Biochemist: The target is an allophanate hydrolase-related protein from Actinomycetes.

Target sequence: MGVFTQRGSSPVPPFASVTDATFLGPVRTAPRYRFWSFRDEFPGLEAVDADGWSVPGELYAVSYVVLRDRLLPLEPPELELSVIELADGSGSLSMRVRANVLAGAVEIRHPDGWLGHLAARNGS

Starting nanobody, numbered sequentially: EVQLVESGGGLVQPGGSLRLSCAASGFTFSRYAMAWFRQAPGKEREFVAESISERNIFYGASVVGRFTMSRDDSKNTVYLQMNSLRAEDTAVYYCAAIKSLQLLLFSVYWGQGTLVTVSS

All structures and outcomes here come from a prediction model, and real binding may differ.

What do S100H, Q102N and F106G do in the binder's CDR3?

Structural biologist: Together they are computed to be neutral, so the starting design stays. H100 still touches target L74 but loses serine's hydrogen bond to E75. N102 bonds to the target at T5, E75 and P43, while G106 gives up the ring that lay against target F15 and V18. Gains and losses may cancel.

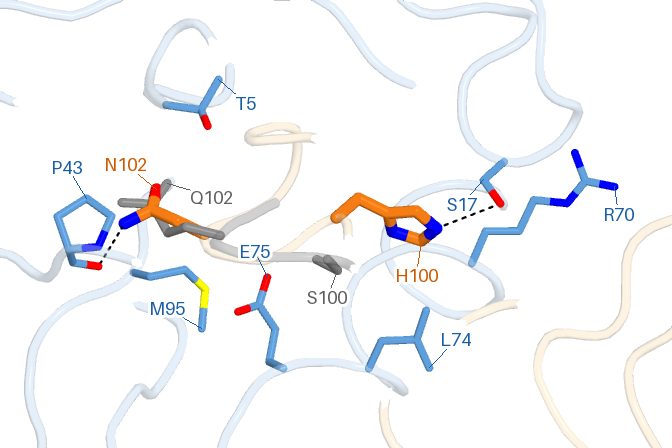
Binder Q102N and S100H near target T5, P43, L74 and E75, with old side chains gray, new ones orange and target residues blue. These views use one predicted model apiece and draw its polar contacts as dashes; the text goes by what most predictions agree on, which may be fewer bonds.

Biochemist: And L105Q, in the same loop?

Structural biologist: The prediction is essentially unchanged, and leucine stays. It rests against target Q6, P43 and W114, whereas glutamine hydrogen-bonds to target E58, Y60 and the G8 backbone. Polar bonds apparently compensate for the lost hydrophobic contact.

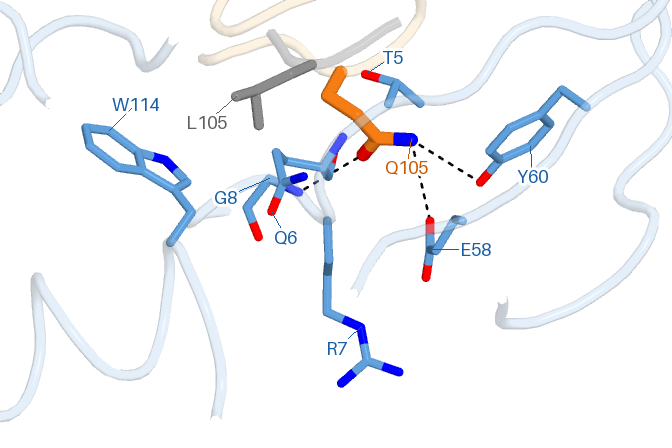
L105Q among target Q6, G8, E58, Y60 and W114.

Biochemist: What about I52L in CDR2 with Q102E?

Structural biologist: This pair is also computed to be neutral and is not kept. L52 retains target R70 but loses L74. E102 preserves glutamine's bonds to target T5 and adds one to the Q6 backbone, with no net benefit.

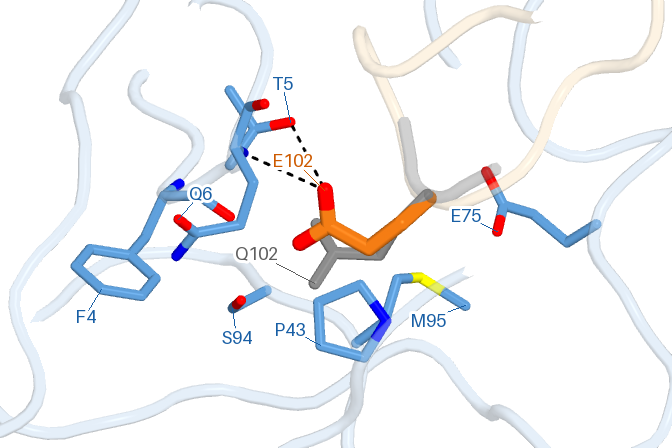
Q102E beside target T5, Q6 and M95.

Biochemist: How do E50Q and N56L in CDR2 fare with I98T in CDR3?

Structural biologist: They are computed to be strongly unfavorable, and the binder can no longer be placed reliably. E50 was hydrogen-bonded to target S17, N56 grazed D69, and I98 touched F15. Losing the charge at 50 or hydrophobic bulk at 98 could matter, but the effects cannot be separated.

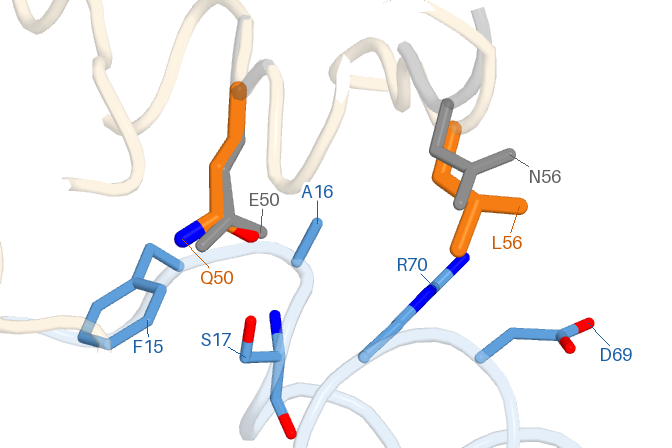
E50Q and N56L overlaid on the earlier pose, near target S17, D69 and R70.

Biochemist: Suppose CDR3 takes I98L, L103G and L105I.

Structural biologist: That step comes out as highly unfavorable, with no dependable binding mode. Glycine removes the side chain that met target T5, S94 and M95, and loosens the loop. The other substitutions reshape residues that touched target F15 and W114, so they may contribute.

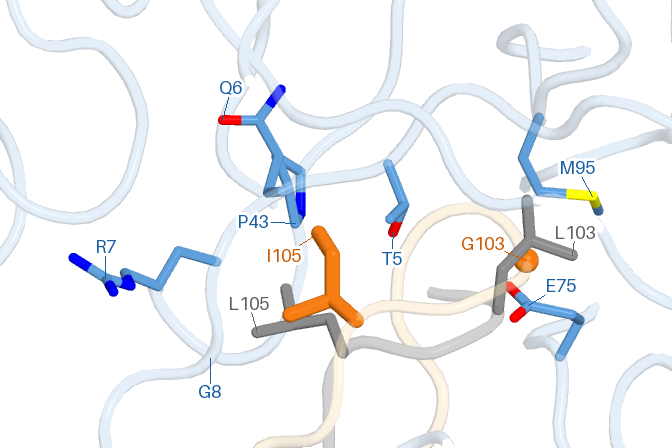
L103G and L105I near target T5, P43, E75 and M95.

Biochemist: What happens with K99Y, L103Q and V108K?

Structural biologist: The computed effect is very unfavorable, and the pose is uncertain. The binder gives up K99's salt bridge to target E41, and puts polar groups where leucine met target M95 and valine met V12. Any of these could be costly.

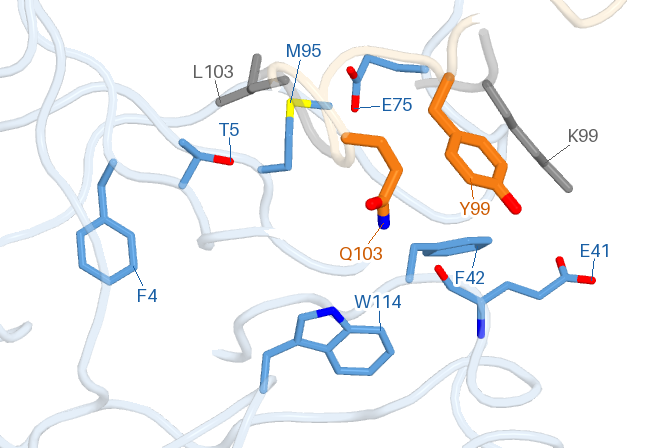
L103Q and K99Y overlaid on the earlier pose, near target T5, E41 and M95.

Biochemist: And L101F alone?

Structural biologist: It is computed to be favorable and gives the best design so far. Leucine only skimmed target F42 and P76, while phenylalanine settles against both, plausibly because a broad ring suits aromatic and proline surfaces. Neighboring binder Q102 also rearranges its hydrogen bonds.

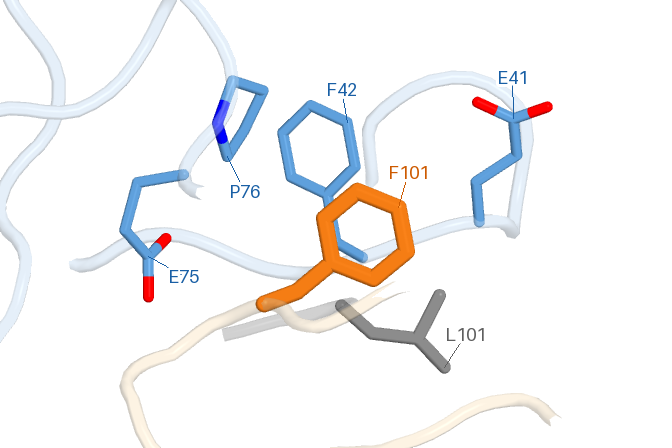
L101F beside target E41, F42 and P76.

Biochemist: On that background, what do S100K, Q102A and V108I do?

Structural biologist: The combination is predicted to be favorable, and all three carry forward. Serine had only marginal contacts in this design, whereas the longer K100 hydrogen-bonds to the backbone of target R70. A102 loses glutamine's side-chain contacts but keeps backbone bonds to target T5 and E75, and I108 has less contact with target V12. This step alone cannot apportion credit.

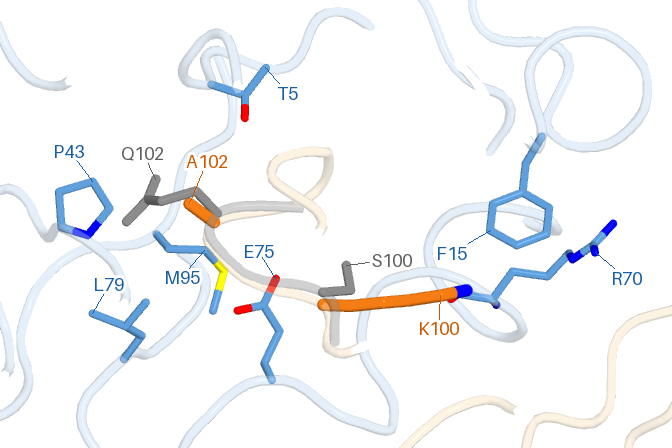
Q102A and S100K near target T5, R70, E75 and M95.

Biochemist: How about F101W with L103I?

Structural biologist: The pair is computed to be unfavorable and is dropped. W101 keeps phenylalanine's partners and adds a bond to the backbone of target E41. I103 retains target V3, S94 and M95 but loses L81. Isoleucine's branching might fit less well, though the contacts don't clearly explain the decline.

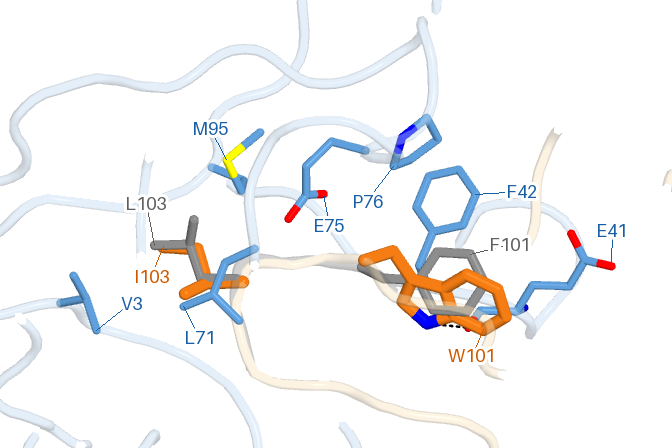
L103I and F101W among target V3, E41, F42, P76 and M95.

Biochemist: What of A33W and A35Y in CDR1, plus F106M?

Structural biologist: The model finds them strongly unfavorable and settles on no trustworthy complex. The alanines lay just within reach of target L74 and F15, so large rings may crowd the interface or the nanobody itself. Methionine also replaces the ring that touched target F15 and L71.

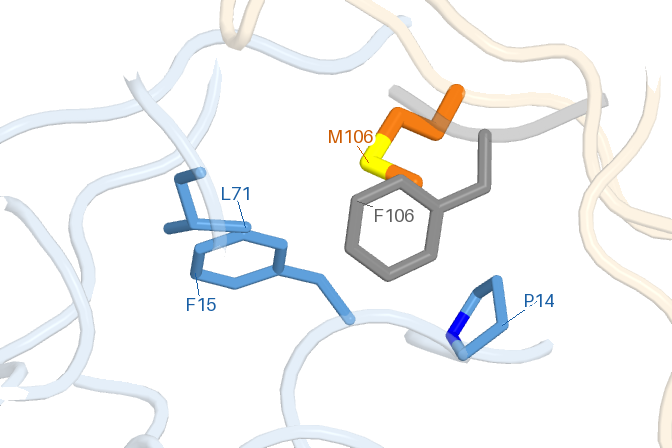
F106M near target P14, F15 and L71.

Biochemist: And E50I, L104I and L105I?

Structural biologist: These too are computed to be very unfavorable, leaving the placement unresolved. E50 by now forms a salt bridge with target R70, which isoleucine cannot make. L104 sat against target T5, Y60 and L71, and L105 against P43 and W114. Branching next to the backbone could disturb that fit.

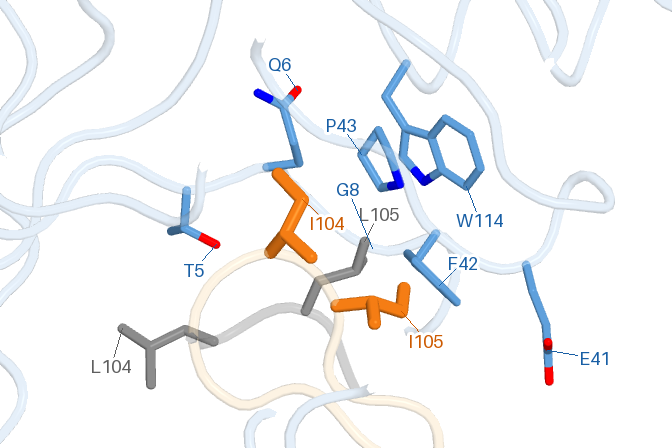
L104I and L105I overlaid on the earlier pose, near target T5, P43 and W114.

Biochemist: What does S30R do in CDR1?

Structural biologist: Its computed effect is negligible, so serine stays. Both residues only brush target L74, and the added charge finds no partner.

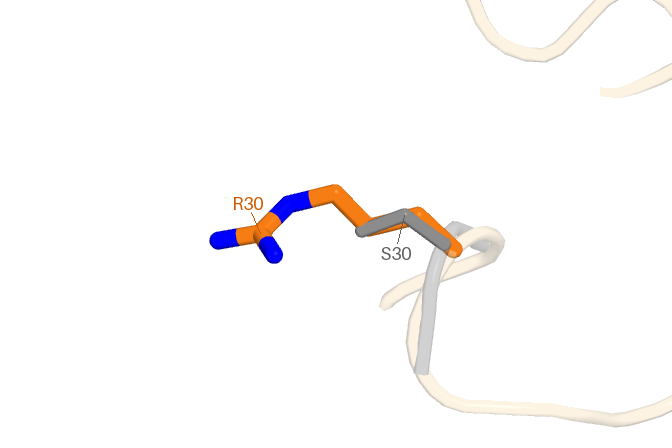
S30R, with no target residue close enough to draw.

Biochemist: What if K100S restores the original serine?

Structural biologist: The reversal is computed to be unfavorable, so lysine remains. The bond to the backbone of target R70 disappears, and binder L104 loses its hold on target T5. This isolates a contribution from K100, probably because it can reach a carbonyl that serine cannot.

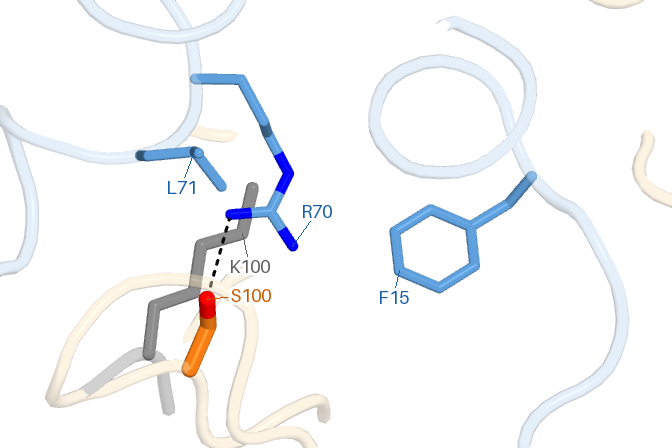
K100S near target F15, R70 and L71.

Biochemist: How do Y32R in CDR1, K99D and F101L turn out?

Structural biologist: They are predicted to be highly unfavorable, with no credible pose. Aspartate replaces the salt bridge to target E41 with a like charge, making repulsion a plausible cause. But Y32, at the edge of target L74, and the ring against target F42 and P76 change too.

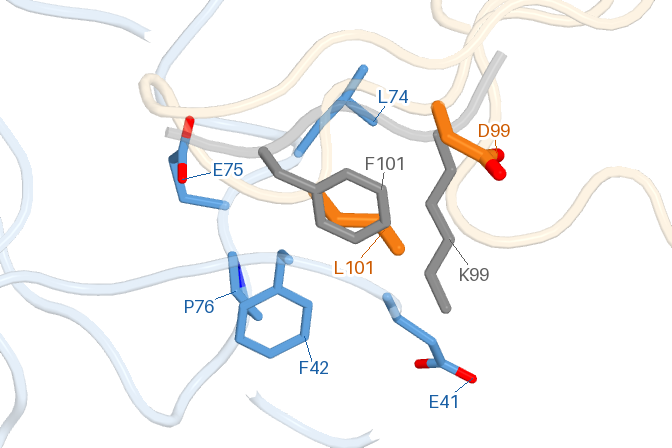
F101L and K99D near target E41, F42 and P76.

Biochemist: And F58L in CDR2 with F101L?

Structural biologist: This step is computed to be favorable and becomes the best design so far. L58 keeps target R70 but releases D69, while L101 keeps target F42 but releases E41 and P76. Binder N56 gains a hydrogen bond to R70, perhaps given room by the smaller residue at 58. Phenylalanine at 101 helped earlier but is dispensable here, and we cannot tell whether removing it helps in itself.

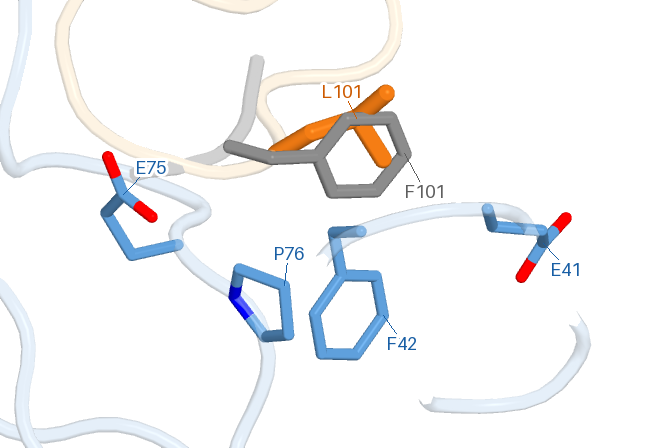
F101L beside target E41, F42 and P76.

Biochemist: What about L58I, L101G and L104N?

Structural biologist: The computed result is strongly unfavorable, and the binder shifts position. I58 loses target R70, and G101 trades contact with target F42 for a backbone bond to L74. N104 no longer meets target A21, Y60 and L71, a largely nonpolar patch that probably suits leucine better. A new salt bridge from binder R31 to target E41 does not make up the loss.

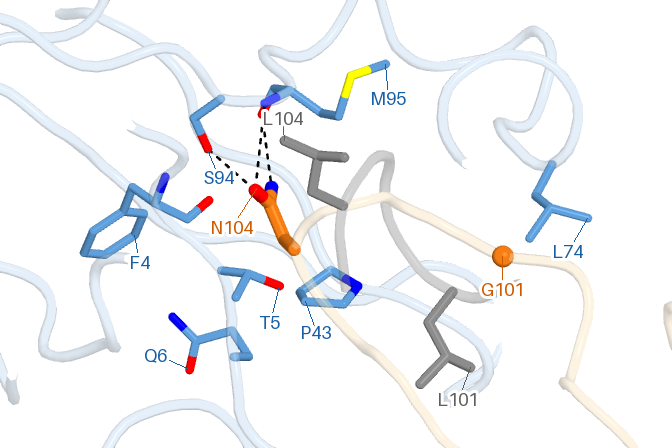
L104N and L101G near target T5, P43 and L74, with the old binder overlaid on the new pose.

Biochemist: What comes of A33V, E50F and F106D?

Structural biologist: They are computed to be very unfavorable, and the docking becomes unreliable. Valine adds bulk near target L74, F50 cannot form the salt bridge to target R70, and aspartate puts a charge where a ring met target F15 and L71. Burying that charge would be costly, though no single cause is isolated.

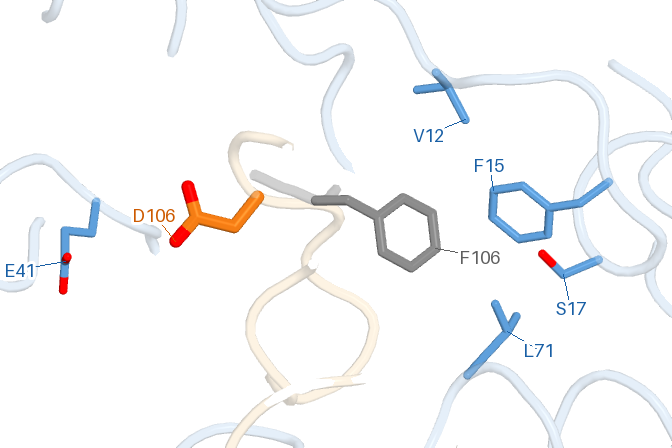
F106D overlaid on the earlier pose, near target F15 and L71.

Biochemist: Which design is best overall?

Structural biologist: The one carrying F58L, S100K, Q102A and V108I, with position 101 back to leucine. It is computed to be far more favorable than the start, and its interface is predicted with confidence.

Final sequence: EVQLVESGGGLVQPGGSLRLSCAASGFTFSRYAMAWFRQAPGKEREFVAESISERNILYGASVVGRFTMSRDDSKNTVYLQMNSLRAEDTAVYYCAAIKKLALLLFSIYWGQGTLVTVSS

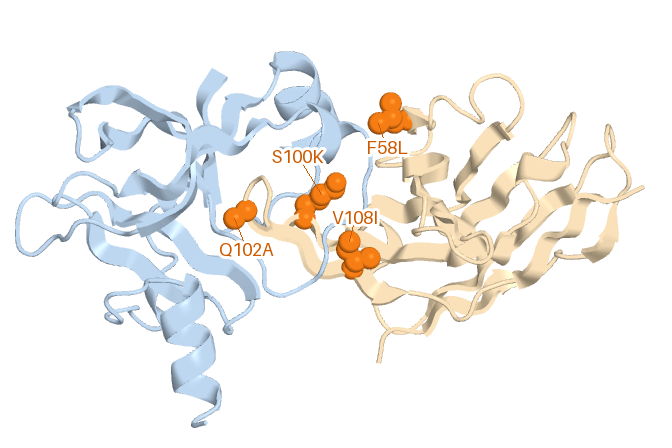
The final complex, with the target pale blue, the binder pale orange and side chains that differ from the start as orange spheres.

Biochemist: So what does this target want from a binder?

Structural biologist: The predictions favor a hydrophobic CDR3, with L101 and L105 against target F42, L103 against S94 and M95, and L104 against A21, Y60 and L71. Binder F106 joins framework F37 and F47 around target F15. Backbone bonds from 102 and 103 to target T5 and E75 secure the loop, and alanine suffices at 102.

They also favor polar anchors, with binder K99 paired to target E41, and E50, N56 and K100 engaging target R70, which L58 also touches. Lysine over serine at 100 is the preference shown in isolation, while positions 30 and 105 each tolerate a polar replacement.

The predictions argue against removing the charges at 50 or 99, replacing leucine at 103 or 104, placing an acid at 106, or enlarging the alanines at 33 and 35. Those warnings come from combined substitutions, so each is tentative on its own.